Scientist: How does a nanobody hold on to a helical surface where charged side chains, which favor water, alternate with small alanines and glycines? The target is a DUF1542 domain-containing protein from Streptococcus pseudopneumoniae.

Its sequence is RDAQQGGERAIQNVGQTGVAKPTAQHALEDAAQRKRDAIDQDKGLIDTEKQAAKEKVNEALEAAKRTLQDATNEDGIRDAQQGGERAIQNVGQTGVAKPTAQ

The starting nanobody is QVQLQESGGGLVQAGGSLRLSCAASGNIHSILFSGWYRQAPGKERELVASITRRGSTKYADSVKGRFTISRDNAKNTVYLQMNSLKPEDTAVYYCAALIAVPTDDGSDYYDFGLYWGQGTQVTVSS

A model of the two together, with the target as the first chain:
């Protein structure tokens, strides 16, 4: 059974310290889900604010996935994952925003 | 404090062309992704075109062959050339960018965000 699989993934997984694209995508999707859940539980937001914030989470996730899909090396994968996770975490200030200082 | 500013929208006859610009300003380390989104009345915002740091582009099916996204790295500006415009292209167009911002605390980490412009109206009359 392992003979039929000839190690198709083995070379791509050999010894590199970076993150594979499927693992990075899973991490991004998990971060987005945790953030959407946190938004839903945020007592400082009304329903329209929660919906707007979750849309921003989804948009940050999709931008990160596009960046990840184009990565050609471990640094690009890491940037896409770190950048996406951070952008997702930074969503959610809309419902508690203070008056603009201007 | 990163800001994105769109320009180039307006009223145009069907079949015409417009070129949108989105200039990013502020303390920017790098831009990982830039995109143009649009939102018509009563509809959800949709991605129209995107370009990655490496220059790879993607387009919504409805605009392929008519719209071209490009960027000028020296100016931190992304463009959307819109040709063969149709009434269904009428929308507010927003630029967005996934941007790394340097921290000034000496760390190796950047702060990241998906930043948005204010939007520019495109109206295509028949």
């Amino acid at each position: 059974r392992d003979a039929q699989q000839g190690g198709e993934r083995a070379i791509q997984n050999v010894g590199q310290t970076g993150v594979a694209k499927p693992t990075a995508q899973h991490a991004l999707e998990d971060a987005a889900q945790r953030k959407r859940d946190a938004i839903d539980q945020d007592k400082g937001l009304i329903d329209t604010e929660k919906q707007a914030a979750k849309e921003k989470v989804n948009e940050a996730l999709e931008a990160a996935k596009r960046t990840l899909q184009d990565a050609t090396n471990e640094d690009g994968i890491r940037d896409a994952q770190q950048g996406g996770e951070r952008a997702i975490q930074n969503v959610g200030q809309t419902g508690v925003a203070k008056p603009t200082a201007q | 404090q990163v800001q994105l500013q769109e320009s180039g929208g307006g009223l145009v006859q069907a079949g015409g062309s417009l070129r949108l610009s989105c200039a990013a300003s502020g303390n920017i380390h790098s831009i990982l992704f830039s995109g143009w989104y649009r939102q018509a009345p009563g509809k959800e915002r949709e991605l129209v075109a995107s370009i990655t740091r490496r220059g790879s582009t993607k387009y919504a099916d409805s605009v392929k062959g008519r719209f071209t996204i490009s960027r000028d790295n020296a100016k931190n500006t992304v463009y959307l050339q819109m040709n063969s415009l149709k009434p269904e292209d009428t929308a507010v167009y927003y630029c967005a960018a996934l941007i790394a911002v340097p921290t000034d605390d000496g760390s190796d980490y950047y702060d990241f965000g998906l930043y948005w412009g204010q939007g520019t109206q495109v109206t295509v009359s028949s």

Colleague: The challenge is to cover that surface without stranding its charges. Every structure and binding outcome here is a prediction, with no measured affinity behind it. Numbering is sequential along each chain, not by an antibody scheme.

Scientist: Take S50G with R54E, in the binder's CDR2. S50 hydrogen-bonds to target R66, while R54 bonds to the backbone of target D70 and rests on T72. What is the effect on recognition?

Colleague: Predicted recognition suffers badly, and no reliable binding mode emerges. Glycine lacks the hydroxyl, and glutamate may repel D70, but either could be responsible.

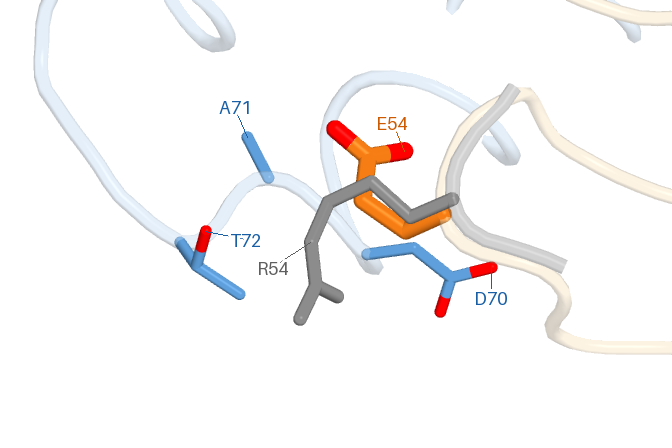
R54E near target D70, A71 and T72, with the old side chain gray, the new one orange and target residues blue. Only one of the repeated predictions is pictured each time, with dashes for its possible hydrogen bonds; only those that persist from model to model count as bonds in the text.

Scientist: Tell me whether L32F with S50G affects binding. In CDR1, L32 lies against target T67 and D79, and S50 bonds to R66.

Colleague: It seems to: predicted binding weakens sharply, with no dependable pose. The ring may crowd the site, though both mutants so far share S50G, so L32F cannot be judged alone.

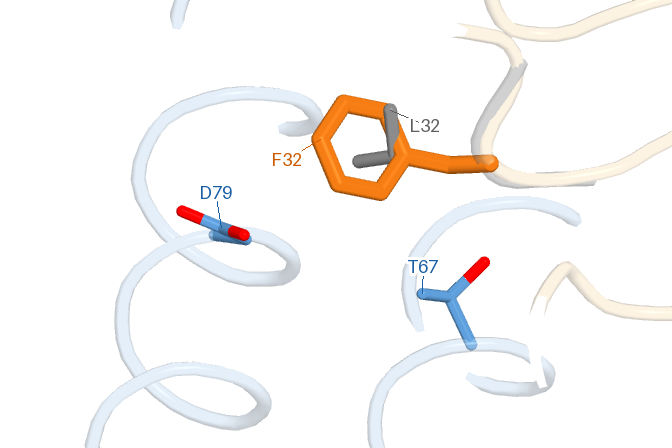
L32F overlaid on the parent pose, near target T67 and D79.

Scientist: In CDR3, L98 grazes target A64, T67, G83 and A87, and L114 covers E59 and A60. Is the L98F, L114G mutant going to bind worse?

Colleague: Yes, far worse in the prediction, and its placement is uncertain. Added bulk at 98 could obstruct the approach, or glycine at 114 could leave a gap.

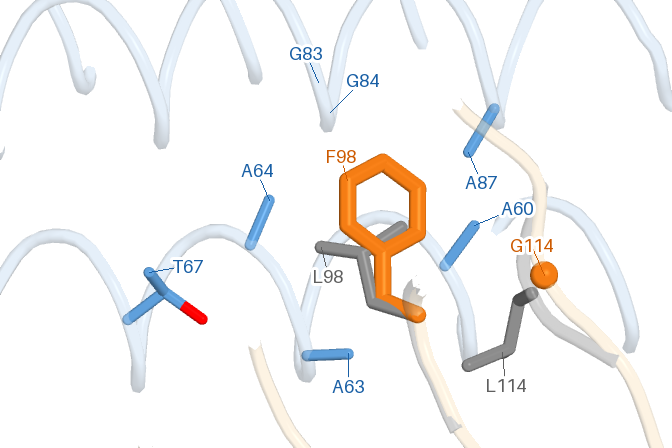
L98F and L114G overlaid on the parent pose, near target A60, A64, T67 and A87.

Scientist: Binder K58 lies against target R66 despite their like charges. F112 sits on target G83 and R86, its backbone bonding to N90. Is K58I with F112L stronger or weaker than the parent sequence?

Colleague: Much weaker, as modelled, with no convincing complex. Any relief from charge repulsion may be outweighed by lost packing at either position.

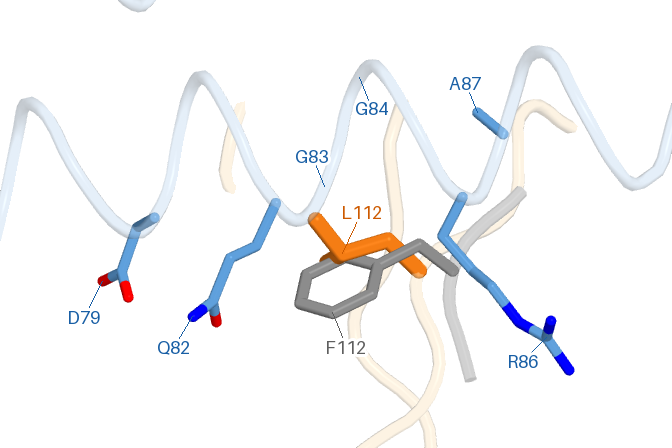
F112L overlaid on the parent pose, near target G83 and R86.

Scientist: Consider R54W, replacing the arginine that touches target D70 and T72. Does it retain, exceed or fall short of the parent's binding?

Colleague: It is predicted to exceed it, and becomes the parent sequence. W54 spreads across target T67, D70, A71 and G76, and binder S56 gains a backbone hydrogen bond with D70. Small residues leave the helix surface accessible, which probably suits a broad ring. That seems to outweigh binder E44 coming near the like-charged target E55.

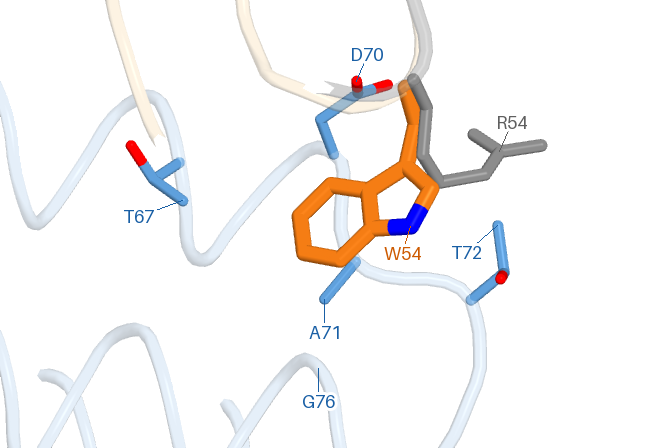
R54W among target T67, D70, A71, T72 and G76.

Scientist: Binder T52 touches and hydrogen-bonds to target D70, and R53 forms a salt bridge with D79. Would T52E with R53L tighten or loosen the grip?

Colleague: Loosen it greatly, by prediction, leaving no trustworthy pose. The pair puts an acid beside D70 and removes a partner for D79, and either could be costly.

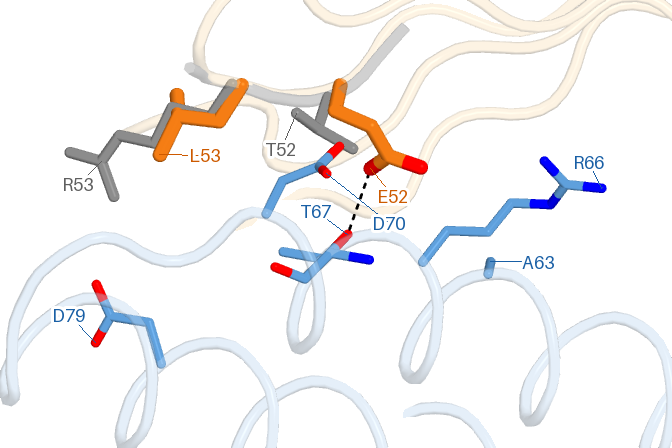
T52E and R53L near target R66, D70 and D79.

Scientist: Help me understand F112Q with G113F. F112 covers target G83 and R86, while G113 only brushes A87.

Colleague: Computed recognition suffers heavily, and the binder finds no clear position. The ring is lost at 112, and a ring at 113 may lack room or restrict the loop.

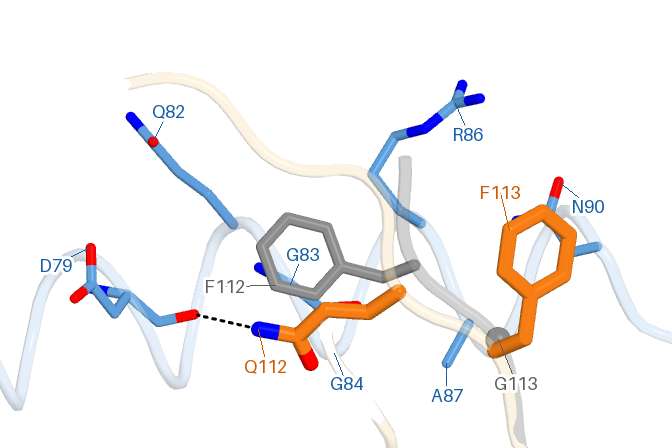
F112Q and G113F near target G83, R86, A87 and N90.

Scientist: Does F33Q with F112H affect binding? Binder F33 leans on target A63 and R66, and F112 on G83 and R86.

Colleague: It seems to: predicted binding drops steeply, with no reliable pose. Both hydrophobic rings give way to more polar groups, which may be harder to bury.

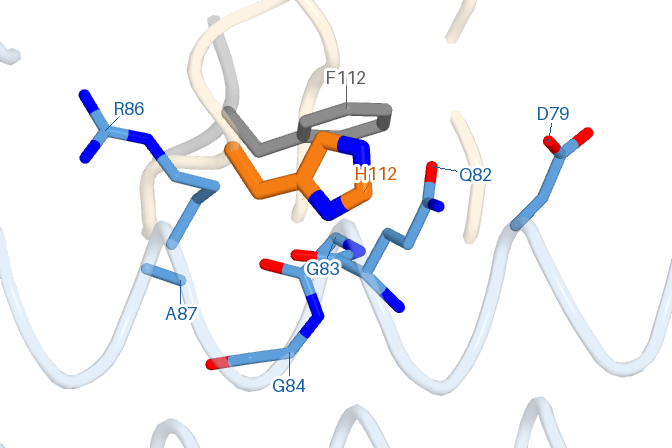
F112H overlaid on the parent pose, near target G83 and R86.

Scientist: Will F112N alone bind worse, with only the contact at target G83 and R86 altered?

Colleague: Yes, far worse is the prediction, again without a credible complex. This isolates position 112. Asparagine keeps the backbone that bonds to N90, so the loss probably comes from the missing ring.

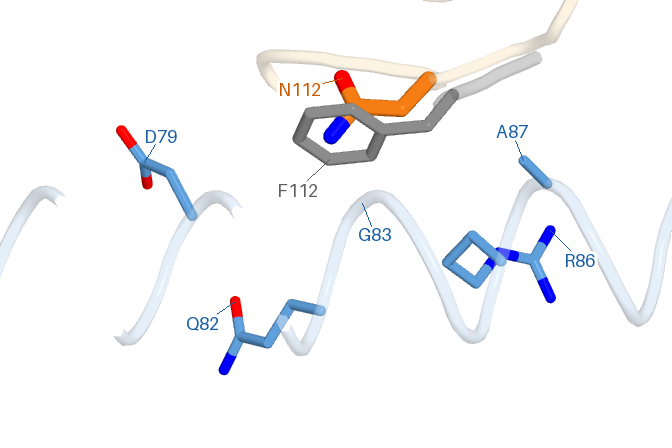
F112N overlaid on the parent pose, near target G83, R86 and A87.

Scientist: W54 covers target T67, D70, A71 and G76, while I99 in CDR3 has no lasting contact. Is W54R with I99G stronger or weaker?

Colleague: Much weaker, as computed. The binder shifts, R54 only skims D70 and T72, and G99 stays out of contact. Binder L47 loses its contact with R66, and S56 its backbone bond to D70. Losing tryptophan plausibly matters, though glycine may also loosen CDR3.

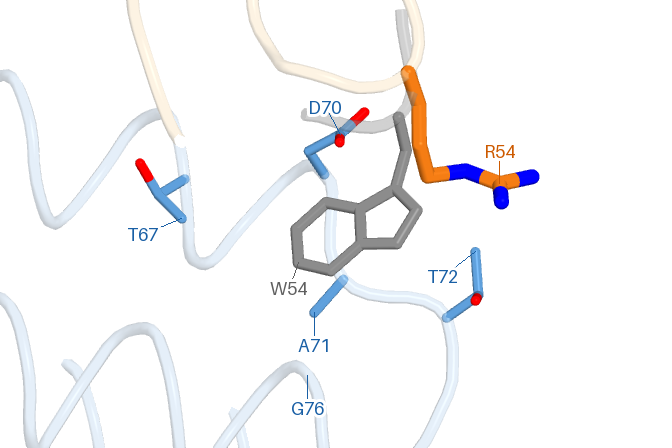
W54R near target T67, D70, A71, T72 and G76.

Scientist: Binder L32 touches target T67 and D79, and D111 forms a salt bridge with R86 and a hydrogen bond with N90. Does L32Y with D111N match, exceed or fall short of the parent?

Colleague: It falls far short in the prediction. Y32 keeps its contacts and adds a hydrogen bond to D79, but N111 hardly reaches R86. The S50 bond to R66 and the R53 bridge to D79 also vanish. The new bond apparently cannot repay those losses.

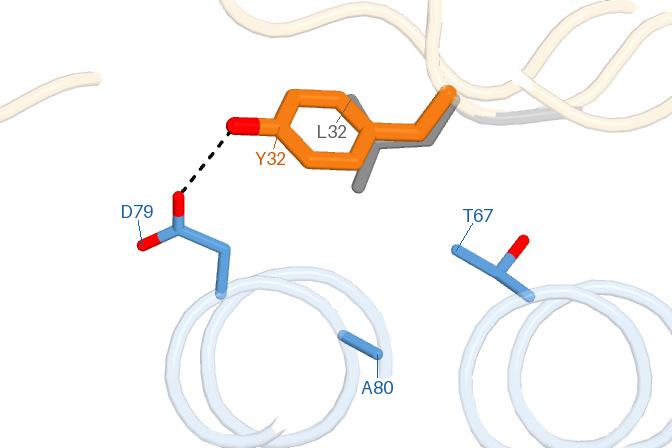
L32Y near target T67, D79 and A80.

Scientist: Would F33L, replacing the ring against target A63 and R66, tighten or loosen the grip?

Colleague: It is expected to loosen it severely, with no settled pose. Leucine is still hydrophobic, so this position seems to need a ring's size or flat face, which can lie along an arginine.

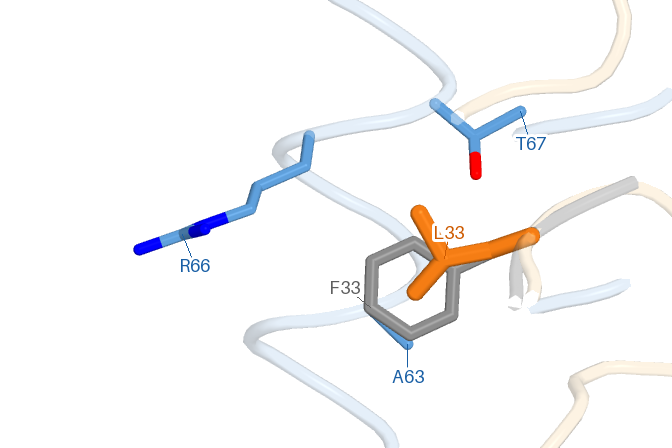
F33L overlaid on the parent pose, near target A63, R66 and T67.

Scientist: What does T52R do to recognition? The threonine touches target D70 and hydrogen-bonds to it.

Colleague: Predicted recognition suffers greatly, and no dependable complex forms. Arginine complements D70 in charge, but may be too long or too near target R66. Glutamate also fared poorly here, albeit alongside R53L, suggesting that a compact side chain fits best.

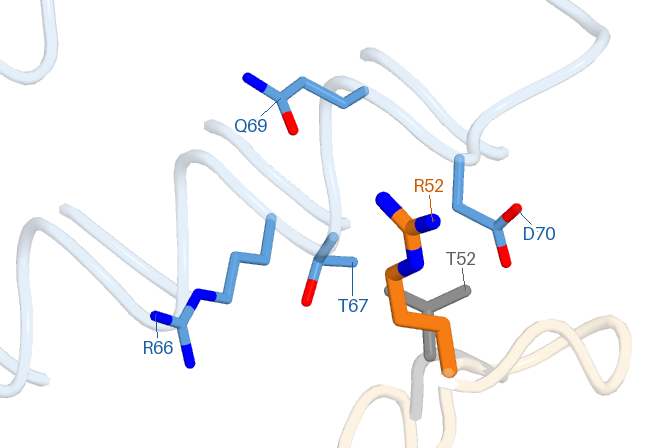
T52R near target R66, T67, Q69 and D70.

Scientist: Tell me whether A100R with F112W affects binding. A100 has no persistent contact, and F112 rests on target G83 and R86.

Colleague: It seems to: predicted binding improves, and both substitutions enter the parent sequence. W112 keeps those contacts and the backbone bond to N90 while extending to D79, which R100 only brushes. Binder R53 loses its bridge to D79, and K58 its charge conflict with R66. The larger ring is a plausible cause, but neither substitution is isolated.

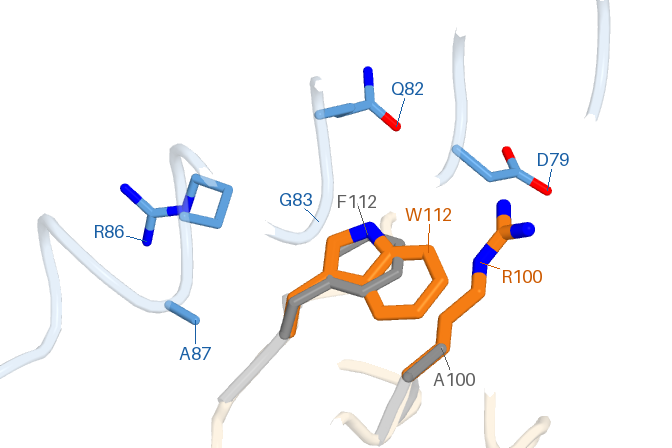
F112W and A100R near target D79, Q82, G83 and R86.

Scientist: Is S50N with D111E going to bind worse? S50 bonds to target R66, and D111 to R86 and N90.

Colleague: Yes, far worse, as modelled. N50 still bonds to R66 and E111 still pairs with R86, but the bond from 111 to N90 is gone. Binder T52 and S56 gain contacts with R66, while L47 loses it and S56 leaves D70. The longer side chains may upset the spacing despite preserving the chemistry.

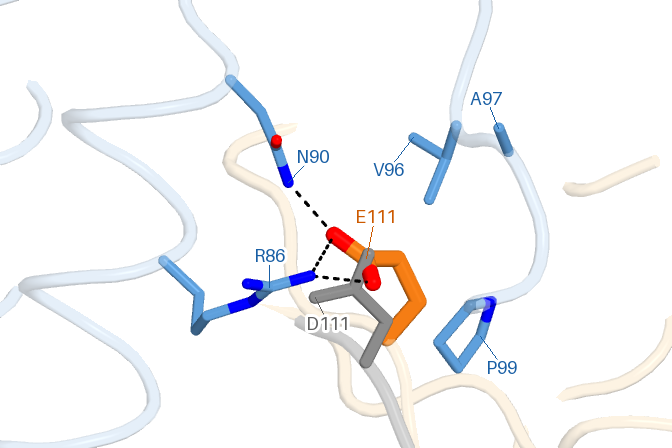
D111E near target R86 and N90.

Scientist: R53 now has no stable contact, and W112 spans target D79, G83 and R86. Is R53H with W112L stronger or weaker?

Colleague: Much weaker by prediction, with no reliable placement. The lost ring is the likelier cause, given F112N, although R53H may contribute.

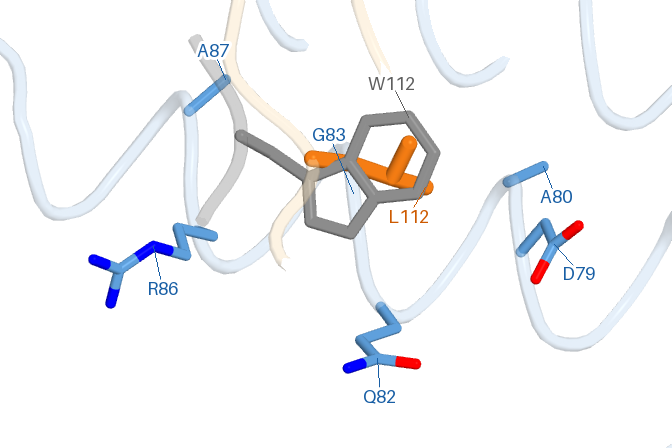
W112L overlaid on the parent pose, near target D79, G83 and R86.

Scientist: In CDR1, S30 makes no steady contact, and F33 lies on target A63 and R66. Does S30K with F33Y retain, exceed or fall short of the parent's binding?

Colleague: It exceeds it in the prediction, and both are carried forward. K30 forms a salt bridge with D79, and Y33 preserves the ring's contacts. The pose shifts, W54 reaches T72, and S50 loses its bond to R66. Giving D79 a charged partner again may help, but the credit cannot be divided.

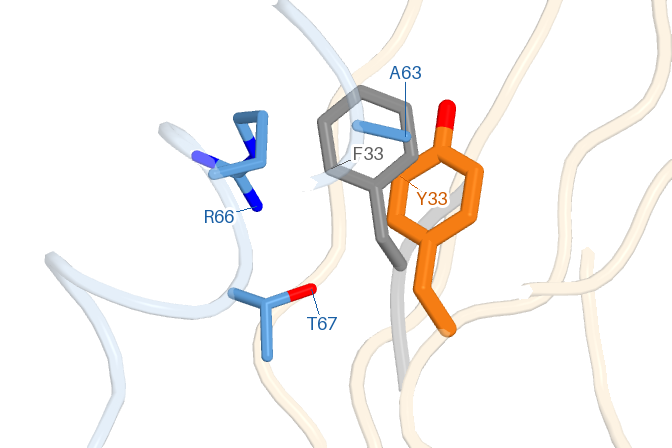
F33Y near target A63, R66 and T67.

Scientist: W54 now covers target T67, D70, A71, T72 and G76, and Y110 in CDR3 grazes A3 and Q5. Would W54E with Y110N tighten or loosen the grip?

Colleague: Loosen it considerably, according to the prediction. The binder shifts, E54 touches only D70, and N110 has no lasting contact. Trading broad coverage for an acid beside an acid probably hurts, though Y110N may share the blame.

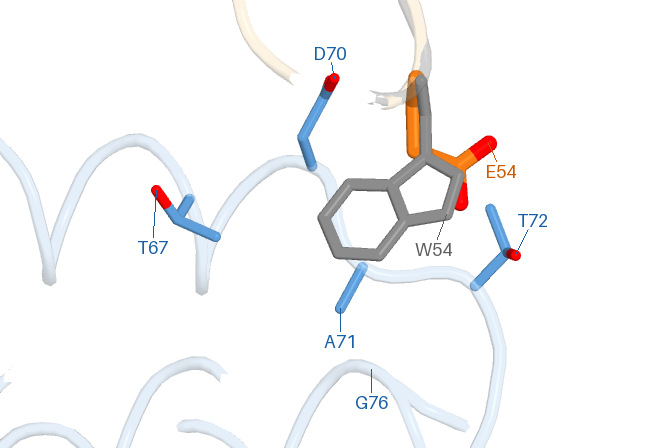
W54E near target T67, D70, A71, T72 and G76.

Scientist: Which design comes out best overall?

Colleague: The one carrying S30K, F33Y, R54W, A100R and F112W. It is predicted to bind far better than the starting nanobody, with a confidently modelled interface.

Its sequence is QVQLQESGGGLVQAGGSLRLSCAASGNIHKILYSGWYRQAPGKERELVASITRWGSTKYADSVKGRFTISRDNAKNTVYLQMNSLKPEDTAVYYCAALIRVPTDDGSDYYDWGLYWGQGTQVTVSS

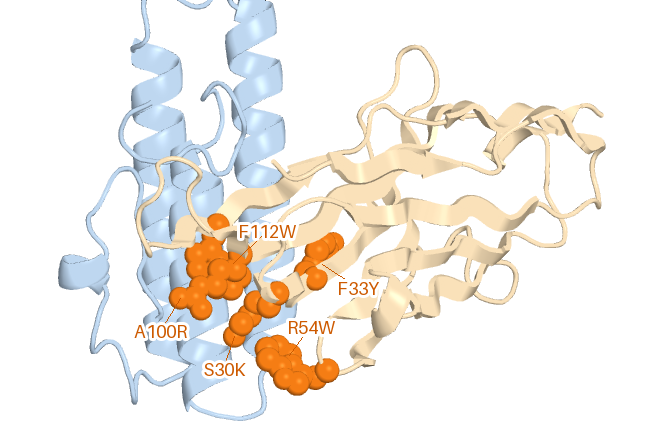
The final complex, with the target pale blue, the binder pale orange and side chains that differ from the start as orange spheres.

Scientist: So what does this target want from a binder?

Colleague: The predictions favor aromatic rings laid over small helical residues and along neighboring side chains. That means tryptophan at binder 54 across target T67, D70, A71, T72 and G76, tryptophan or phenylalanine at 112 over G83 and R86, and tyrosine or phenylalanine at 33 against A63 and R66. Binder L32 adds packing at T67 and D79, as L114 and W116 do around E59.

They also favor polar partners of the right length: T52 and S56 for target D70, and D111 for R86 and N90. In the best design, binder K30 pairs with target D79 and R45 with E59, though neither bridge is assessed alone.

The predictions argue against smaller replacements for those rings and long side chains at 52. More tentatively, since the evidence comes from paired substitutions, they disfavor acids near target D70, changes to binder D111, and glycine in place of a contacting side chain.